Nanobody substitutions against a bifunctional 3-hydroxyacyl-CoA dehydrogenase/thioesterase

The site on this Actinomycetes enzyme, a bifunctional 3-hydroxyacyl-CoA dehydrogenase/thioesterase, poses a problem of mixed chemistry. Its helices, strands and loop present mostly aliphatic side chains, which favor burial, beside an aspartate and a lysine, whose charges are costly to remove from water. Every structure and binding outcome described here is computed rather than measured.

Target sequence: MAIDLPSVAQIRELPAVLEGRVSAREIDDNGHMNVLYYLEHNIRAADILLRAAGLDEQYRRERRLGLFTTEHHIAYYSELREGDPLTVHARVLERADKAVHMMTFLVDPQRERLSNTLEIMLVHVDLERRRAASMPEDLAAAVDDLVAVSGKLTWSAPVCGVMGIRR

Starting nanobody (VHH): QWQLVESGGGLVQAGGSLRLSCTASGRSISRLSMGWYRQTAGNEREWVAFIDKDDETTYADSVKGRFTISRDNAKNTVYLQMNSLKPEDTAVYYCARVLLFDPKTAYVLYWGQGTPVTVSS

Co-folded model of the target and the binder:
């Protein structure tokens, strides 16, 4: 199954959400970054973006609402080694009343390679009742702004084909 | 969808002042992070001033002490008060809705159309 990967130049049409370096504690026995830390960097970037859109501590504390991950699809394309720089970029692909579909891209800027992707399904949840809940208008508008940014890009996100918001 | 429309630009002598306005339509700017940028011909847009959701402000070194960003939620407007203007301040000024602020590379959701400012010596 062929997936057309975006170039690093295409991914950089999105500003980096997270910049960092691979630390020594992230290295596995084979001398490259452990797959757990690929996931960690992607999740941290997604959290940074969603907090900036309004899903921050004040939102959770005051409204008792949040997002729960329901699905991940992760793909690995190239390794990273100790001390390598990395950036993470993000697209919000689609929003429904109670759900968000997004993808993060972990980039090796030193070698100009896409290192890994994480496709994410999130459900908006009432934290007290622990069930799916509609997004308030202000959060919905903020997430829709991110969807609009993604919609202006000419390249397709390399989605796995079996995740997404059902209409 | 919403729009950002700048006004208040024009020609001013060095040492003078201008106040730029950026009025938003379609959505409230209350508790939104906003910024001002400027651009000279042949160059990339340069960050000038930033105001966060809590009205805390940050400025580029080149304008610190001379420019002030503020907002008026009732008028849905962000201002840039520019004092002690220099010829080097000549540029097209853009209002921006900034999601993630960084002085070098910001995540900007929406740009205004720009208002030109010319400072004569």
């Amino acid at each position: 199954m062929a997936i057309d990967l975006p170039s690093v130049a295409q991914i950089r049409e999105l500003p980096a959400v997270l910049e960092g370096r691979v630390s020594a504690r992230e290295i596995d026995d084979n001398g490259h970054m452990n797959v757990l830390y690929y996931l960690e960097h992607n999740i941290r970037a997604a959290d940074i973006l969603l907090r900036a859109a309004g899903l921050d501590e004040q939102y959770r504390r005051e409204r008792r609402l949040g997002l729960f991950t329901t699905e991940h699809h992760i793909a690995y394309y190239s390794e990273l080694r100790e001390g390598d720089p990395l950036t993470v970029h993000a697209r919000v692909l689609e929003r429904a009343d109670k759900a968000v579909h997004m993808m993060t891209f972990l980039v090796d800027p030193q070698r100009e390679r896409l290192s890994n992707t994480l496709e994410i399904m999130l459900v908006h949840v009432d934290l007290e009742r622990r069930r799916a809940a509609s997004m308030p208008e202000d959060l919905a508008a903020a997430v829709d702004d991110l969807v609009a940014v993604s919609g202006k890009l000419t390249w397709s996100a390399p989605v796995c084909g079996v995740m997404g918001i059902r209409r | 969808q919403w729009q950002l429309v700048e006004s208040g630009g024009g020609l001013v002598q060095a040492g003078g002042s201008l106040r730029l306005s950026c009025t938003a339509s379609g959505r409230s700017i209350s508790r939104l992070s906003m910024g001002w940028y400027r651009q000279t011909a042949g160059n990339e847009r340069e960050w000038v001033a930033f105001i966060d959701k809590d009205d805390e402000t940050t400025y580029a070194d080149s304008v610190k002490g001379r420019f002030t960003i503020s907002r008026d939620n009732a008028k849905n407007t962000v201002y840039l008060q520019m004092n002690s203007l220099k010829p080097e301040d000549t540029a097209v000024y853009y209002c921006a809705r900034v999601l993630l602020f960084d002085p070098k590379t910001a995540y900007v959701l929406y740009w205004g159309q720009g208002t030109p400012v010319t400072v004569s010596s």

Numbering runs sequentially along each chain, without an antibody scheme. At the start, the binder's CDR3 lays Leu99, Leu100 and Tyr107 on the apolar surface, while its Tyr110 and the CDR1 residue Arg27 engage target Asp145. Each candidate is made from, and compared with, the parent, meaning the best design so far.

1. The binder is changed by D102S+Y110L, both in CDR3. Asp102 has no steady target contact, while Tyr110 hydrogen-bonds to target Asp145. What follows is a predicted enhancement of binding, and this candidate becomes the parent. Ser102 stays uninvolved and Leu110 only grazes target Lys152. Elsewhere, binder Phe101 gains target Val17 and Ile48 as binder Leu100 gives up contacts, so the benefit may come from the loop resettling.

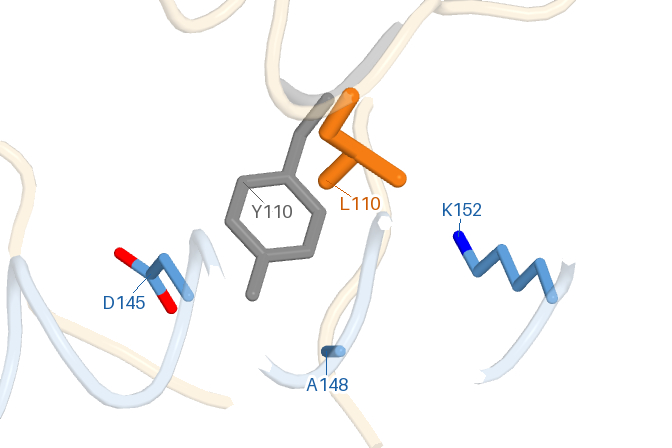
Y110L near target Asp145, Ala148 and Lys152, with the old side chain gray, the new one orange and target residues blue. In every panel, a dashed line is a polar contact in that particular model; a bond that most other predictions lack is treated as absent in the text.

2. K53R+Y107W alters CDR2's Lys53, which brushes target Gln58, and Tyr107, which lies against target Pro15, Leu49, Leu146 and Val149 and hydrogen-bonds to the Ala90 backbone. The predicted outcome is a large loss of binding. Arg53 forms a salt bridge with target Asp56, but Trp107 trades target Leu49 and the hydrogen bond for Leu14. The larger ring may fit this patch poorly.

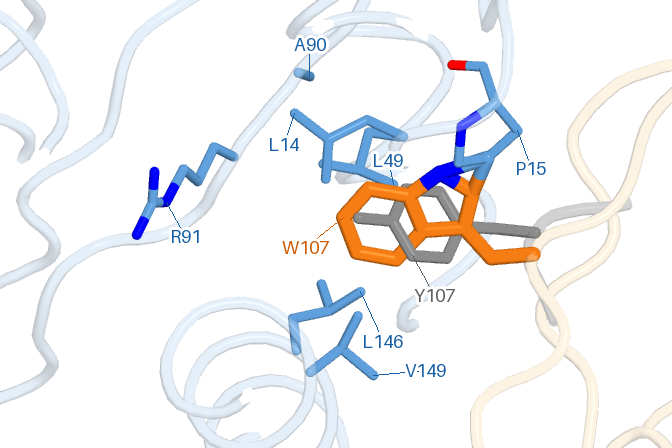
Y107W with target Leu14, Pro15, Leu49, Ala90, Leu146 and Val149.

3. F101L+Y107F replaces Phe101, which rests on target Val17, Ile48, Leu49 and Ala52, and removes the hydroxyl linking Tyr107 to target Ala90. Due to this pair, the modelled interaction is greatly reinforced, and both substitutions carry forward. Leu101 keeps all those partners but Ala52, and Phe107 retains the tyrosine's packing. Slightly smaller, wholly apolar groups may sit together more comfortably around target Leu49, though neither can be credited alone.

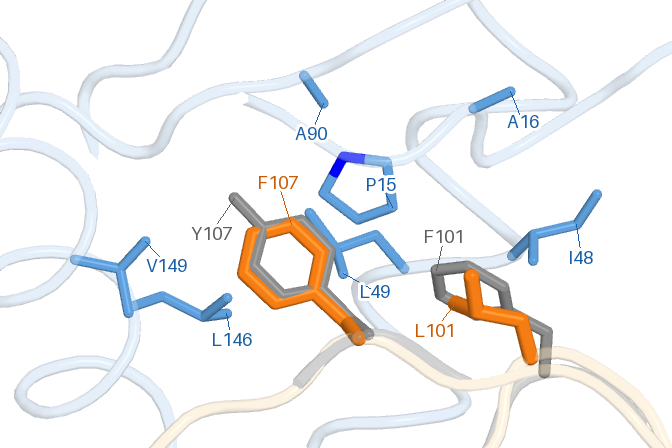
F101L+Y107F with target Pro15, Ile48, Leu49, Ala90, Leu146 and Val149.

4. A106S+L109G changes CDR3's Ala106, at the edge of target Pro15, and Leu109, which leans on target Asp145 and Leu146. Set against the parent, the candidate is predicted to underperform. Gly109 makes only glancing contact and the pose shifts, taking binder Leu99 off target Ala52 and Ala53 and bringing binder Arg31 near the like-charged target Arg63. Glycine probably removes both packing and loop stiffness.

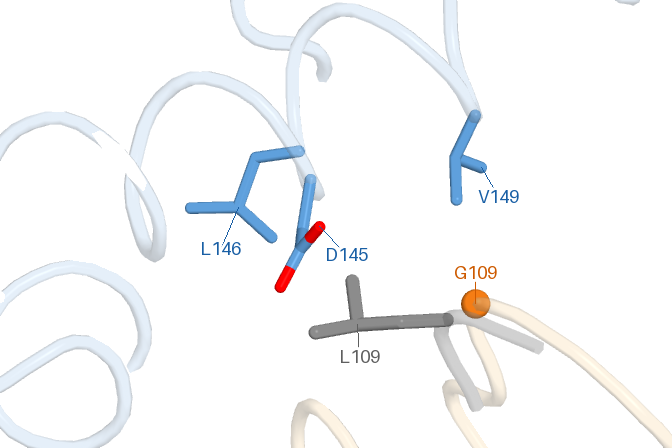
L109G with target Asp145, Leu146 and Val149.

5. R97N+A106R alters two lightly engaged CDR3 residues, Arg97 near target Ala142 and Asp145, and Ala106 near target Pro15. From what the model says, the pair likely diminishes binding sharply. Asn97 scarcely reaches target Asp145 and Arg106 finds no steady partner. Binder Leu99 loses target Ala53 and Leu146, and binder Phe107 loses target Leu49, suggesting indirect damage to the apolar packing.

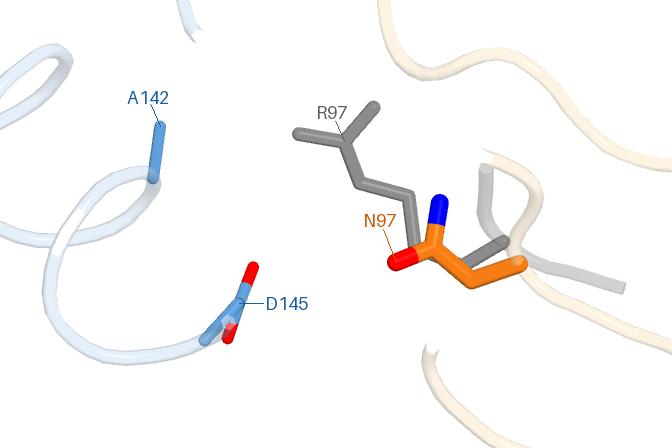
R97N with target Ala142 and Asp145.

6. The binder is changed by K53L+R97L, where Lys53 hydrogen-bonds to target Gln58 and Arg97 skims target Ala142 and Asp145. What follows is a severe impairment of predicted binding. Leu53 has no lasting contact and Leu97 hardly meets target Asp145. Removing two positive charges plausibly weakens attraction to the target's acidic Asp56 and Asp145.

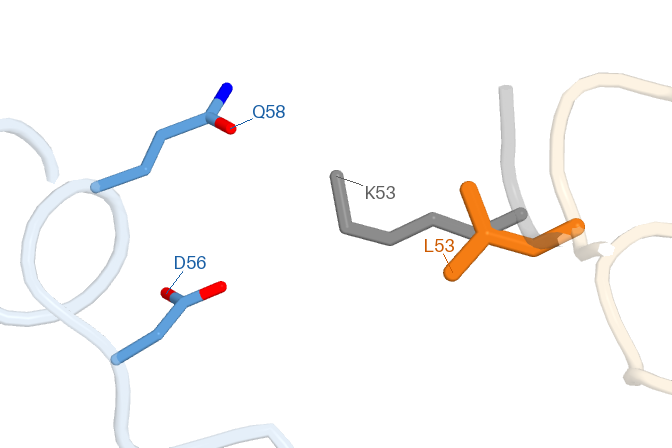
K53L with target Asp56 and Gln58.

7. L101I+F107N replaces Leu101, seated on target Val17, Ile48 and Leu49, and Phe107, seated on target Pro15, Leu49, Leu146 and Val149. The computed outcome is a large loss of binding. The pose moves, Ile101 loses steady contact and Asn107 keeps only target Pro15. A short amide is probably a poor substitute for the ring, and isoleucine's branching near the backbone may add to the misfit.

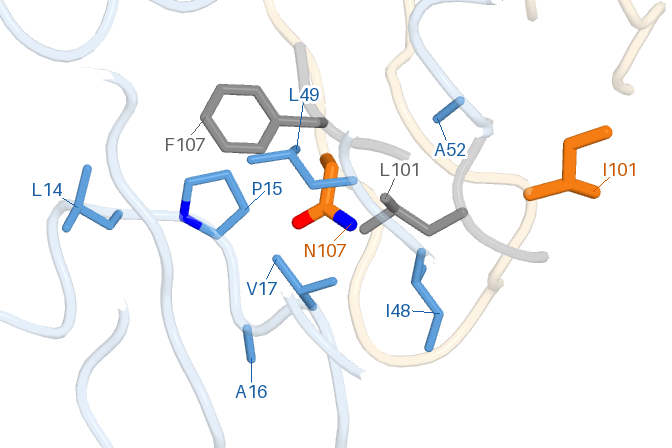
L101I+F107N with target Pro15, Val17, Ile48 and Leu49.

8. R97H+L109I exchanges Arg97, only marginally in touch with target Ala142 and Asp145, and Leu109, which contacts target Asp145 and Leu146. Due to these substitutions, the predicted interaction is reinforced, and the candidate becomes the parent. His97 hydrogen-bonds to target Asp145, while Ile109 keeps the leucine's partners. The new bond is a plausible cause, although isoleucine may help to position it.

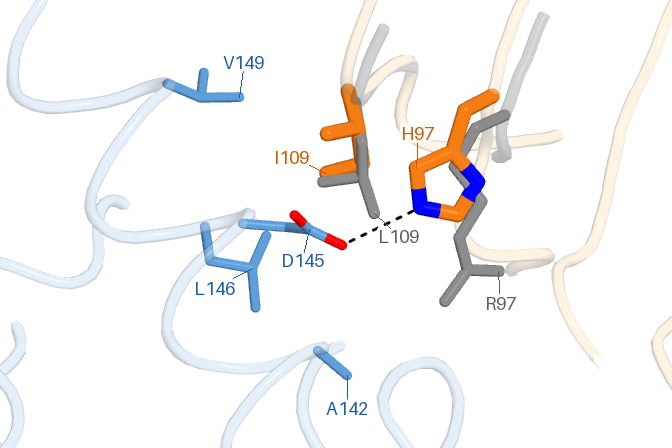
R97H+L109I with target Ala142, Asp145, Leu146 and Val149.

9. L99I+F107Y reshapes Leu99, which spans target Ala52, Ala53 and Leu146, and adds a hydroxyl to Phe107 in its apolar patch. Against the parent, this set underperforms in the prediction. Tyr107 regains the bond to the target's Ala90 backbone, but Ile99 swaps target Ala53 for Ala142, and binder Leu101 and Ile109 lose target Ile48 and Leu146, respectively. The hydrogen bond apparently does not repay the disturbed packing.

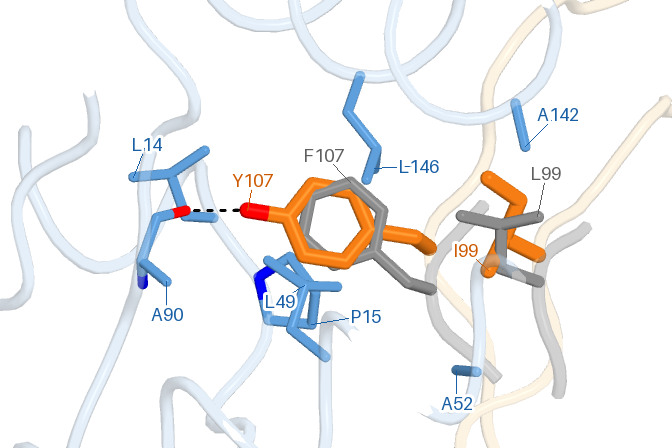
L99I+F107Y with target Pro15, Leu49, Ala52, Ala90, Ala142 and Leu146.

10. F107M+I109L replaces the ring lying among target Pro15, Leu49, Leu146 and Val149, and the isoleucine on target Asp145 and Leu146. According to the model, this likely diminishes binding. Met107 reaches only target Pro15, Leu109 holds only target Asp145, and binder His97 loses its hydrogen bond. Hydrophobicity without the matching shape seems insufficient.

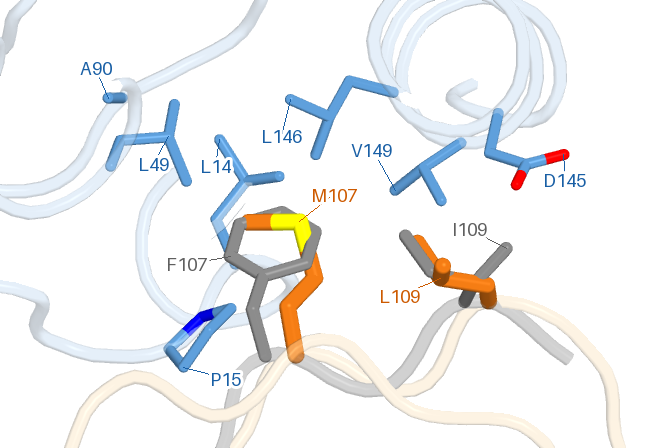
F107M+I109L with target Pro15, Leu49, Asp145, Leu146 and Val149.

11. The binder is changed by L101W+I109H, where Leu101 covers target Val17, Ile48 and Leu49, and Ile109 meets target Asp145 and Leu146. A large predicted impairment follows. The binder shifts, Trp101 has no steady contact and His109 retains only target Asp145. Binder His97 loses its bond, and binder Leu99 leaves target Ala52 and Ala53. Tryptophan may be too bulky for the leucine's place, and histidine too polar for target Leu146.

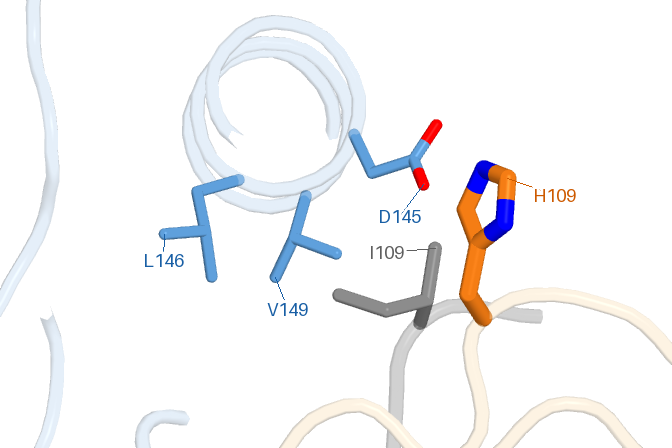
I109H with target Asp145, Leu146 and Val149.

12. L99G+F107N alters Leu99, on target Ala52, Ala53 and Leu146, together with Phe107, on the adjoining patch around target Leu49. The expected outcome is a large loss of binding. The model cannot place this candidate reliably, so no new contacts can be assigned. Losing two substantial apolar side chains probably leaves too little to anchor CDR3.

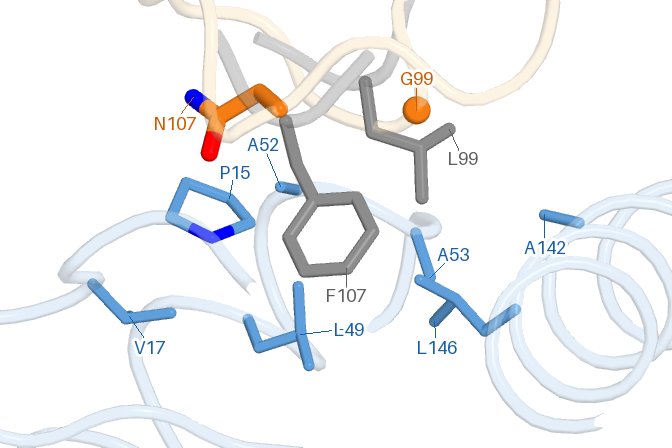
L99G+F107N laid onto the parent's pose, with target Pro15, Leu49, Ala52, Ala53 and Leu146.

13. R27H+F107W replaces Arg27, salt-bridged to target Asp145, and Phe107, whose partners include target Pro15 and Leu49. Due to this pair, the modelled interaction is strongly undermined. Trp107 adds target Leu14, Val17 and Ala90 to the ring's contacts, but His27 disengages and binder Ile109 loses target Leu146. The missing salt bridge, crowding by tryptophan, or both may outweigh the wider footprint.

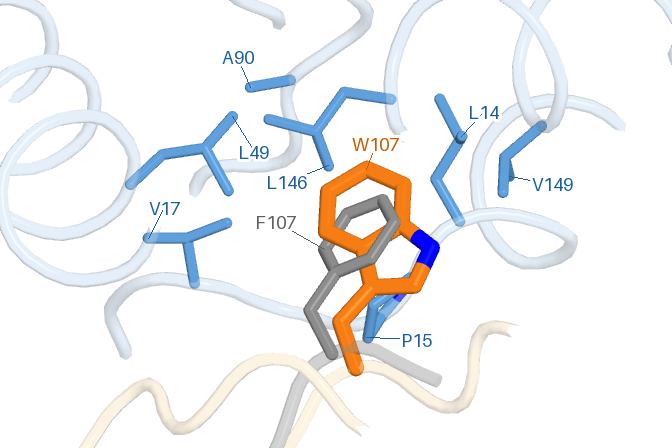
F107W with target Leu14, Pro15, Val17, Leu49, Ala90, Leu146 and Val149.

14. L101F+I109L restores earlier residues in place of Leu101, on target Val17, Ile48 and Leu49, and Ile109, on target Asp145 and Leu146. The set is predicted to underperform the parent by a wide margin. Phe101 adds target Pro15 and Ala52, but binder Phe107 loses target Leu49 and Leu146. Binder Leu109 keeps only target Asp145, and the His97 bond disappears. The two rings may compete for space.

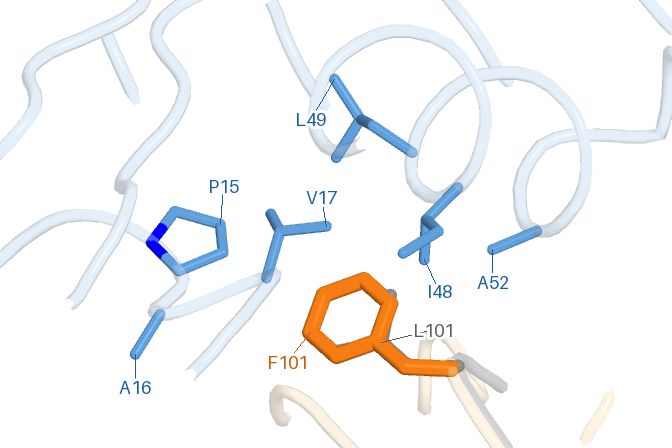
L101F with target Pro15, Val17, Ile48, Leu49 and Ala52.

15. L101V+F107S changes Leu101 and Phe107, which cover neighboring apolar patches and share target Leu49. From what the model says, binding likely diminishes greatly. Val101 keeps only target Val17, and Ser107 merely brushes target Pro15, Leu146 and Val149. Binder His97 again loses its bond. The new side chains appear too short to cover this surface.

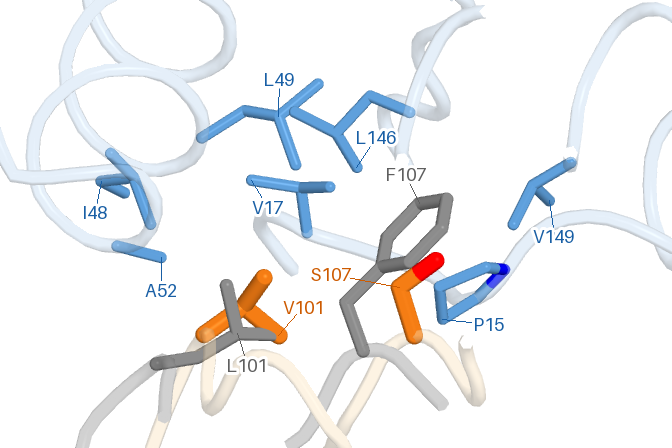
L101V+F107S with target Pro15, Val17, Ile48, Leu49, Leu146 and Val149.

The best design overall is candidate 8, which carries R97H+F101L+D102S+Y107F+L109I+Y110L. It is predicted to bind far better than the start, and its interface is modelled with confidence.

Final sequence: QWQLVESGGGLVQAGGSLRLSCTASGRSISRLSMGWYRQTAGNEREWVAFIDKDDETTYADSVKGRFTISRDNAKNTVYLQMNSLKPEDTAVYYCAHVLLLSPKTAFVILWGQGTPVTVSS

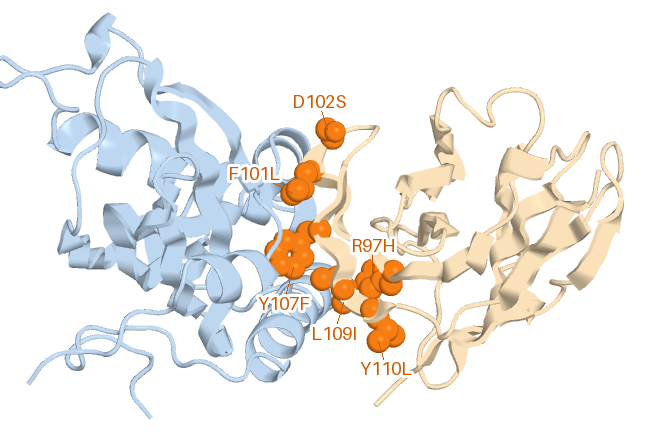
The whole final complex, with the target pale blue, the binder pale orange and side chains that differ from the start as orange spheres.

The predictions favor a CDR3 that covers the target's aliphatic surface with closely fitted apolar side chains. Binder Leu99 lies on target Ala52, Ala53 and Leu146, Leu101 on target Val17, Ile48 and Leu49, Phe107 on target Pro15, Leu49, Leu146 and Val149, and Ile109 on target Asp145 and Leu146. They also favor polar partners for target Asp145: a salt bridge from binder Arg27 and a hydrogen bond from binder His97. That bond is lost in every candidate that replaces Ile109.

Because substitutions come in pairs, preferences at single positions remain inferences. With that caution, the predictions argue against tryptophan at binder positions 101 and 107, small polar or flexible residues at 107, glycine at 99 or 109, and making both 53 and 97 apolar. A salt bridge from binder position 53 to target Asp56 is gained only in candidates that rank lower. Added contacts offer no predicted benefit here when they come at the expense of the central packing.